Engineer: The target is an SRPBCC domain-containing protein from Pseudomonadota, and the binder is a nanobody. Each chain is numbered sequentially.

Target sequence: MANNNSFTITHEFHAPVESVFEAWTSTEQLKQWFAPGNFSVIFTKADIKAGGESHYCIASEHGLKVWYKLFYKDFIAPAKLSFTQVYSNENGGIEPHPMIKNFPVEIFTTVMLDEKEGKTTVNLTWEPMNANAEQVTCFIDETFELSQEWGGMFAQLEAFLANS

Starting nanobody: QVQLQESGGGLVQAGGSLRLSCAASGTIDIIYLSGWYRQAPGKERELVASITSDGSTNYADSVKGRFTISRDNAKNTVYLQMNSLKPEDTAVYYCAVVVLRPTAFPGEDEYWGQGTQVTVSS

Structures and outcomes here are all computed, not measured: every verdict on binding comes from a predicted interface score.

The first design carries S53->Y/A104->P, one mutation in CDR2 and one in CDR3. How does it compare with the starting sequence?

Analyst: It is superior by the score, so both mutations carry forward. In the model, A104 makes a backbone H-bond to the target's H97 and packs only on its F103. P104 keeps both contacts and also reaches the target's I100, E142, E145, L146 and E149. Y53, like S53 before it, has no steady contact. The broader packing at 104 probably helps, though the two mutations are not separated.

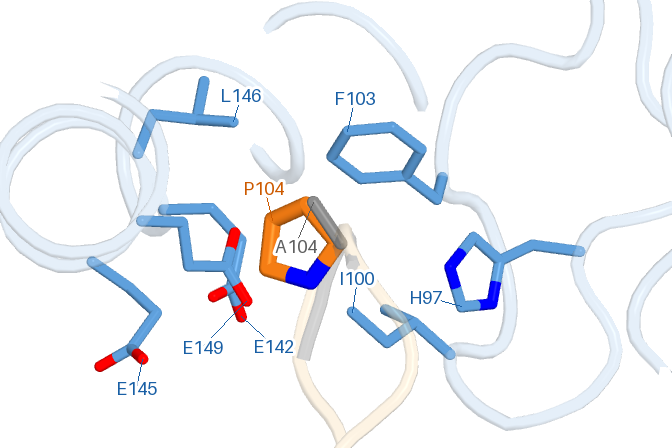
Close-up of A104->P, with the old side chain in gray, the new one in orange and the target's H97, I100, F103, E142, E145, L146 and E149 in blue. In every panel, a dashed line is a polar contact in that particular model; the discussion ignores those that don't recur across predictions.

Engineer: Next is Y32->L/L33->F/S56->I, two neighbors in CDR1 and one residue in CDR2. Does removing a tyrosine from CDR1 cost anything?

Analyst: The design is superior by the score and becomes the parent sequence. The side chain of Y32 H-bonds to the target's backbone at G63 and L64; L32 gives that up and packs on the target's H62 and L64. F33 packs on H62, as L33 does, and position 56 has no steady contact either way. Around them, the binder's T52 and Y53 now touch H62, and Y53 also packs on L64. A nonpolar residue at 32 seems to suit this patch, but the gain belongs to the set.

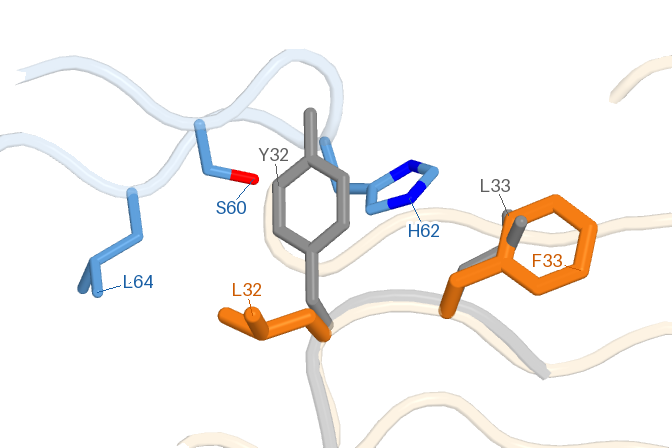
Close-up of Y32->L and L33->F, with the old binder laid onto the new pose and the target's S60, H62 and L64 drawn.

Engineer: Now Y53->F/P102->D/T103->V. The first is in CDR2, the others in CDR3. What happens?

Analyst: This one is far inferior by the score, and the parent sequence stays. F53 keeps Y53's modelled contacts: a backbone pairing with the target's H62 and packing on L64. D102, like P102, only grazes the target's M99 and I100. The clearest change is at 103, where T103 H-bonds to the target's E149 and valine can only pack on it. Losing a polar partner for that acid is a likely part of the drop.

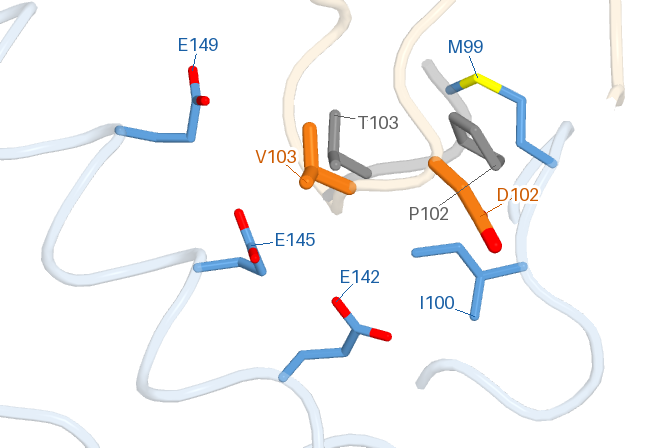
Close-up of T103->V and P102->D, with the target's M99, I100, E142, E145 and E149 drawn.

Engineer: The next design has F33->G/P102->G/P106->E, so two side chains all but vanish and a charge appears in CDR3. What do the predictions say?

Analyst: Inferior by the score; none of the three is kept. G33 loses the packing on the target's H62. P106 packs on the target's F39, I58 and V66, whereas E106 ends up near the target's E149, which has the same negative charge. The whole pose shifts as well. Repulsion between the two acids is a plausible contributor, but the glycines may matter too.

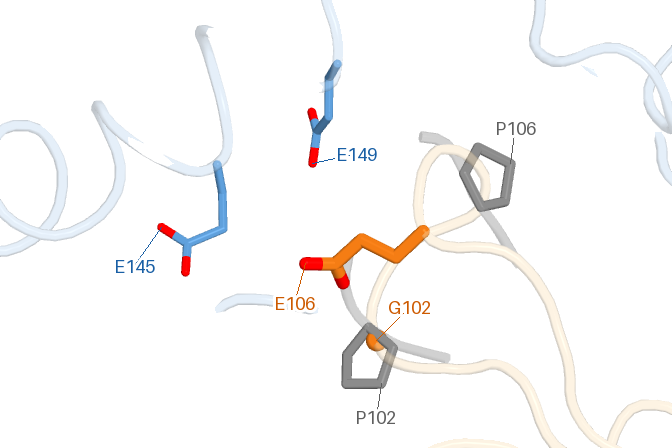
Close-up of P106->E and P102->G, with the old binder laid onto the new pose and the target's E145 and E149 drawn.

Engineer: What about L32->Y/F33->L/Y53->R? That returns 32 and 33 to their starting residues and puts a positive charge in CDR2.

Analyst: By the score it is inferior, so L32, F33 and Y53 remain. Y32 regains a side-chain H-bond to the target's backbone at G63, and L33 still packs on H62. R53, however, has no steady contact, where Y53 pairs with H62 and packs on L64. The binder's T52 also lets go of H62. Arginine's charge finds no partner here, which may be why 53 goes idle.

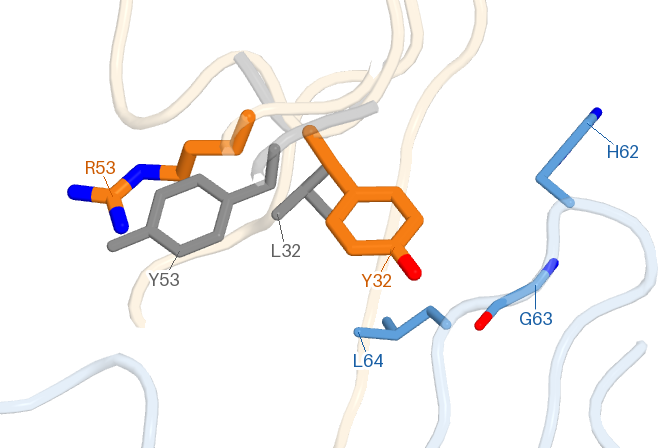
Close-up of L32->Y and Y53->R, with the old binder laid onto the new pose and the target's H62, G63 and L64 drawn.

Engineer: Then F33->T/Y53->W/P104->F, which puts larger aromatics at 53 and 104. Can the interface take them?

Analyst: The design is far inferior by the score, and the parent sequence stands. The model does not settle on a trustworthy arrangement, so there are no new contacts to read. In the parent, P104 sits among the target's H97, I100, F103, E142, E145, L146 and E149. Phenylalanine may be too bulky for that spot, but nothing here isolates it.

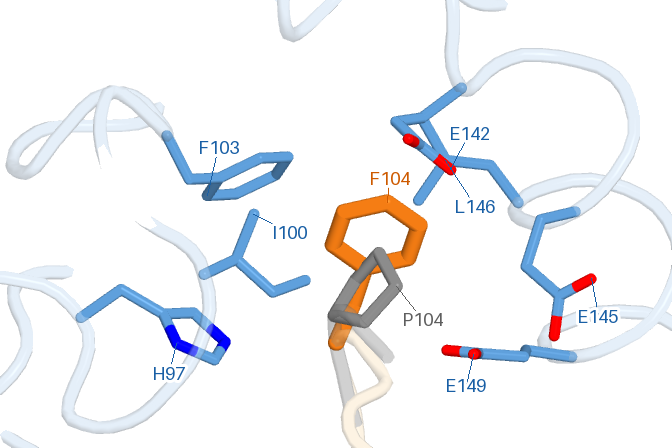
Close-up of P104->F, with the target's H97, I100, F103, E142, E145, L146 and E149 drawn.

Engineer: Here is L32->S/P104->L/P106->I. Two CDR3 prolines become branched nonpolar residues, and L32 becomes small and polar. Is that tolerated?

Analyst: No, it is far inferior by the score, and all three mutations are dropped. I106 keeps P106's packing on the target's F39, I58 and V66, so the visible losses lie elsewhere. L104 holds only L146 and loses the backbone H-bond to H97. S32 merely brushes H62 and no longer packs on L64. Serine offers little nonpolar surface, which fits that second loss.

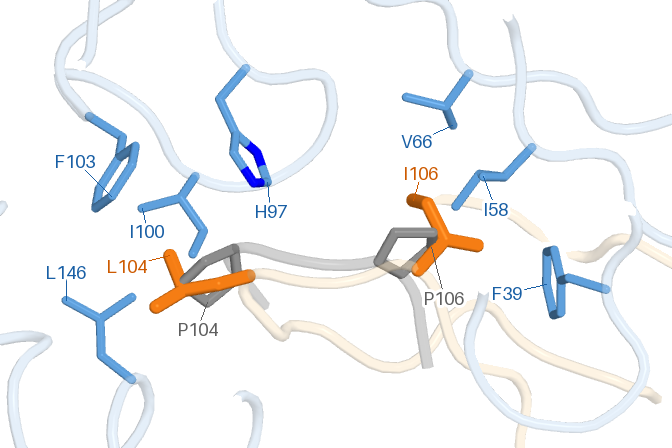
Close-up of P104->L and P106->I, with the target's F39, I58, V66, H97, I100, F103 and L146 drawn.

Engineer: The next set is F33->I/T52->S/Y53->S, one mutation in CDR1 and two in CDR2. How does it fare?

Analyst: Far inferior by the score, with nothing carried forward. I33 still packs on the target's H62. S52 loses its packing on H62, and S53 loses both the pairing with H62 and the packing on L64. The binder's V98 and E108 pick up contacts with H62, without rescuing the score. The two serines are probably too small to cover this patch.

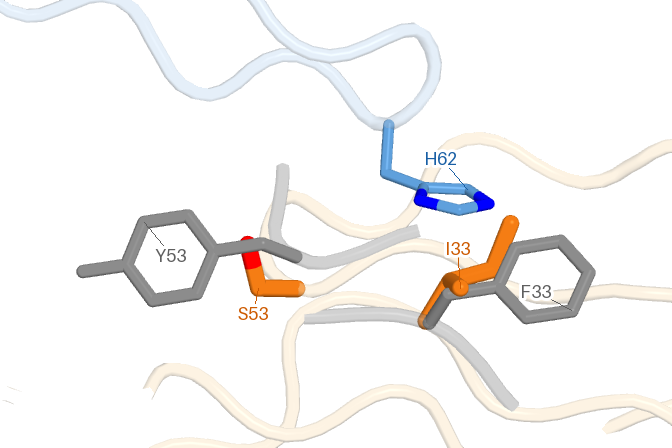
Close-up of Y53->S and F33->I, with the old binder laid onto the new pose and the target's H62 drawn.

Engineer: Moving to T103->Y/F105->I, both in CDR3: one side chain grows and the other loses its ring. Which way does it go?

Analyst: It goes down, far inferior by the score, and T103 and F105 stay. Y103 gains a backbone H-bond to the target's H97 and packs on E145 and E149, but the H-bond to E149 is gone. F105 packs on the target's P36, W126, E149, W150 and M153 and makes a backbone H-bond to E149. I105 keeps only P36, E149 and W150. Losing the aromatic ring likely hurts, though Y103 may share the blame.

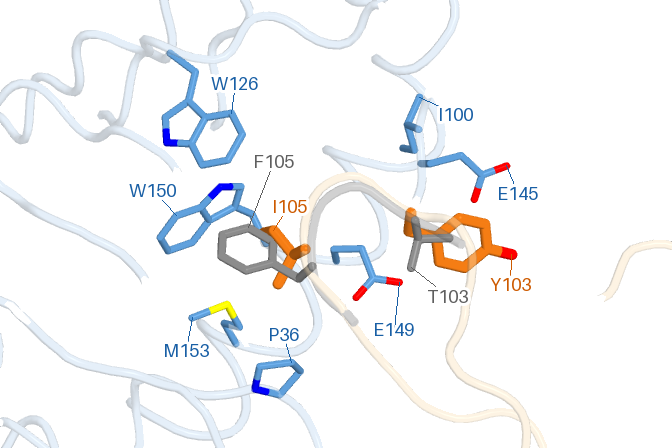
Close-up of F105->I and T103->Y, with the target's P36, I100, W126, E145, E149, W150 and M153 drawn.

Engineer: Now a pair, Y53->R/P104->L. Both replacements have appeared before in other company. What does this combination give?

Analyst: An inferior design by the score, so the parent sequence is unchanged. R53 again has no steady contact. L104 this time keeps the backbone H-bond to the target's H97 and packs on F103 and L146, but it loses I100 and the three glutamates. The thinner contact at both positions fits the result, without dividing it between them.

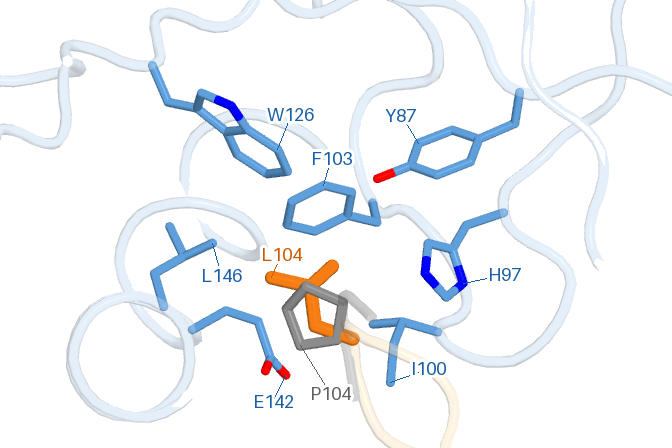
Close-up of P104->L, with the target's Y87, H97, I100, F103, W126, E142 and L146 drawn.

Engineer: And F33->L/Y53->R/P104->A, which puts the starting alanine back at 104?

Analyst: Far inferior by the score; F33, Y53 and P104 are retained. L33 keeps its packing on the target's H62, while R53 is idle once more. A104 holds the backbone H-bond to H97 and the contact with F103, and loses the rest of P104's packing. Alanine's small side chain plausibly explains that narrower reach.

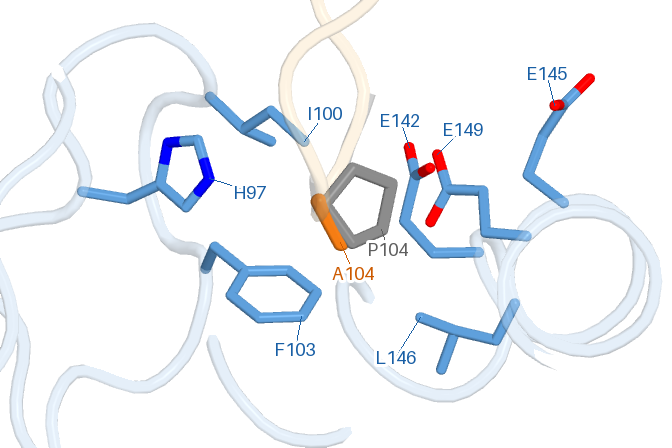
Close-up of P104->A, with the target's H97, I100, F103, E142, E145, L146 and E149 drawn.

Engineer: The following design is T52->R/T103->N/F105->Y. The changes at 103 and 105 look mild. Are they?

Analyst: Not in this set, which is far inferior by the score and is not adopted. R52 still packs on the target's H62, and N103 still H-bonds to E149. Y105 gains packing on I58 and Y68 but loses E149 and W150, along with the backbone H-bond to E149. The added hydroxyl may sit poorly in this largely nonpolar pocket.

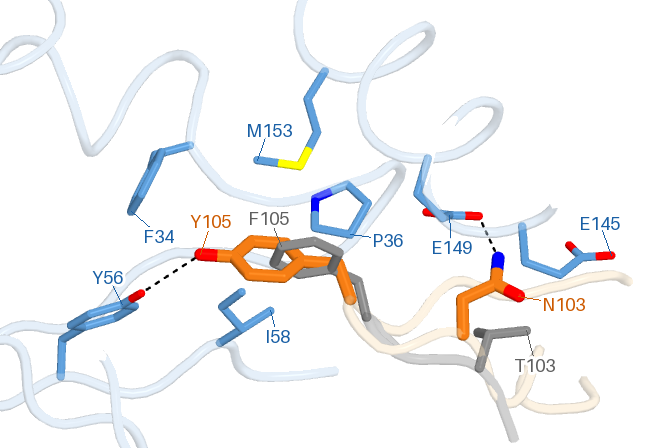
Close-up of F105->Y and T103->N, with the target's F34, P36, Y56, I58, E145, E149 and M153 drawn.

Engineer: Next, T52->H/V98->I/R101->K, with one mutation in CDR2 and two in CDR3. R101->K even keeps the charge. Does anything move?

Analyst: Yes, the design is superior by the score, and all three mutations enter the parent sequence. H52 keeps T52's packing on the target's H62 and adds an H-bond to it. K101 forms a salt bridge with the target's E145, which R101 only grazes. I98 touches H62 as lightly as V98 does. The new polar and charged contacts are the likeliest source of the gain, but their shares are unknown.

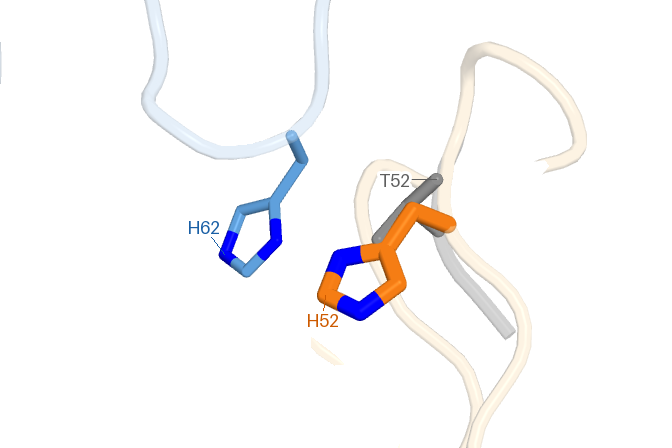
Close-up of T52->H, with the target's H62 drawn.

Engineer: On that new parent, try F105->V/E108->K. One shrinks a side chain, the other reverses a charge. What is the verdict?

Analyst: Far inferior by the score, so F105 and E108 stay. V105 keeps the backbone H-bond to the target's E149 and packs on P36, W126 and E149, but it loses W150 and M153. K108 still packs on F39, yet gives up E108's H-bond to N38. Valine is probably too small to fill the space of phenylalanine; the effect of K108 cannot be separated.

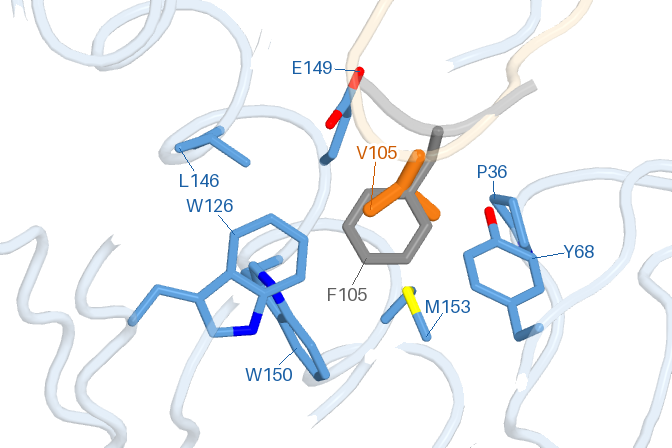
Close-up of F105->V, with the target's P36, Y68, W126, L146, E149, W150 and M153 drawn.

Engineer: Then F33->M/K101->Y/P102->V. Can extra nonpolar contact make up for the lost charge at 101?

Analyst: Not here: the design is far inferior by the score, and the parent sequence holds. M33 still packs on the target's H62, and V102 packs more firmly on M99 and I100. Y101 loses the salt bridge with E145, and the binder's H52 loses its H-bond to H62. An uncharged residue cannot replace lysine's pairing with an acid, which fits part of the drop.

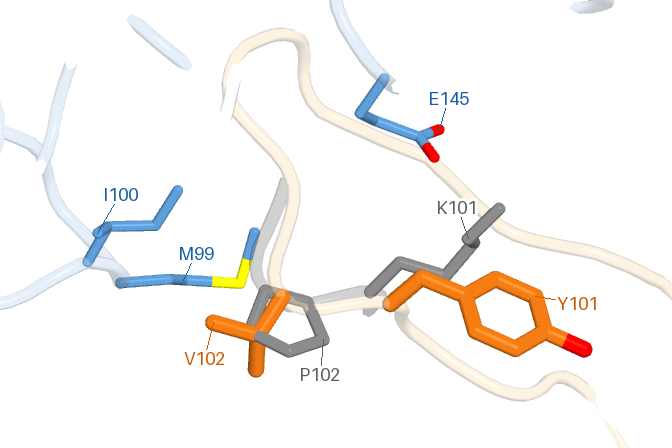
Close-up of P102->V and K101->Y, with the target's M99, I100 and E145 drawn.

Engineer: Consider L32->Y/H52->T/L100->W, one mutation in each CDR. Two go back to starting residues, and a large aromatic enters at 100. Does it help?

Analyst: It is far inferior by the score, and none of it is kept. W100 packs on the target's V66 and P98 as well as L64 and M99, and Y32 gains an H-bond to S60. Against that, T52 barely meets H62, and the binder's Y53 loses its backbone pairing there. The added contacts do not explain so large a drop; the losses around H62 may account for some of it.

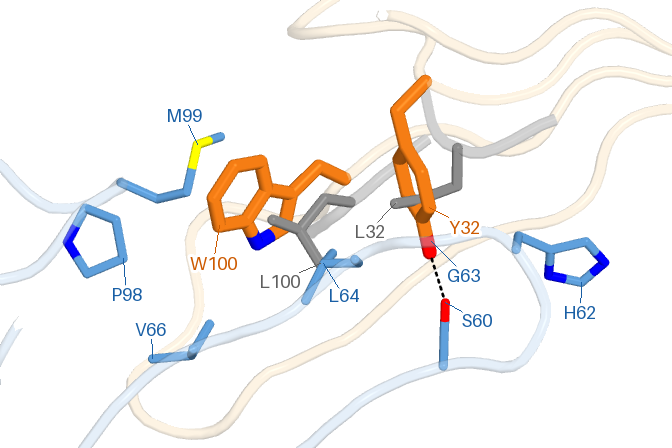
Close-up of L100->W and L32->Y, with the target's S60, H62, G63, L64, V66, P98 and M99 drawn.

Engineer: So which sequence is best overall, and how far is it from the start?

Analyst: The best is the design that brings in T52->H/V98->I/R101->K on top of the earlier gains. It is far superior to the start by the score, and its modelled interface is confident. Relative to the start it carries Y32->L/L33->F/T52->H/S53->Y/S56->I/V98->I/R101->K/A104->P.

Best sequence: QVQLQESGGGLVQAGGSLRLSCAASGTIDIILFSGWYRQAPGKERELVASIHYDGITNYADSVKGRFTISRDNAKNTVYLQMNSLKPEDTAVYYCAVIVLKPTPFPGEDEYWGQGTQVTVSS

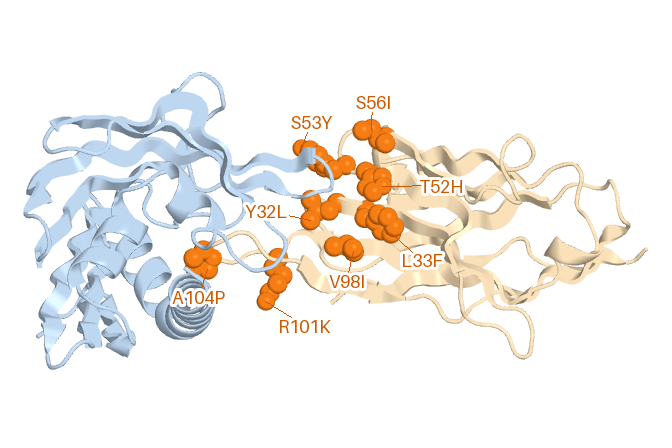
The whole final complex, with the target in pale blue, the binder in pale orange and the side chains that differ from the start as orange spheres.

Engineer: What does this target want from a binder?

Analyst: The predictions favor a CDR3 anchor. F105 fills a mostly nonpolar pocket formed by the target's P36, W126, W150 and M153, beside E149; isoleucine, tyrosine and valine all appear there only in far inferior designs. P104 is favored for its broad packing, and alanine, leucine and phenylalanine all come with losses. At 106, proline suits the target's F39, I58 and V66, and an acid near E149 looks risky.

The target's glutamates favor partners that can pair with them: T103 for E149 and K101 for E145. Keeping the H-bond at 103 is not enough by itself, since the design with N103 still falls.

Around the target's H62 and L64, the predictions favor L32, F33, H52 and Y53. Arginine or serine at 53 loses contact, while F53 keeps it within a failing set, so the tyrosine hydroxyl's value stays open. Most mutations come in groups, so these are preferences to test one at a time, not settled rules.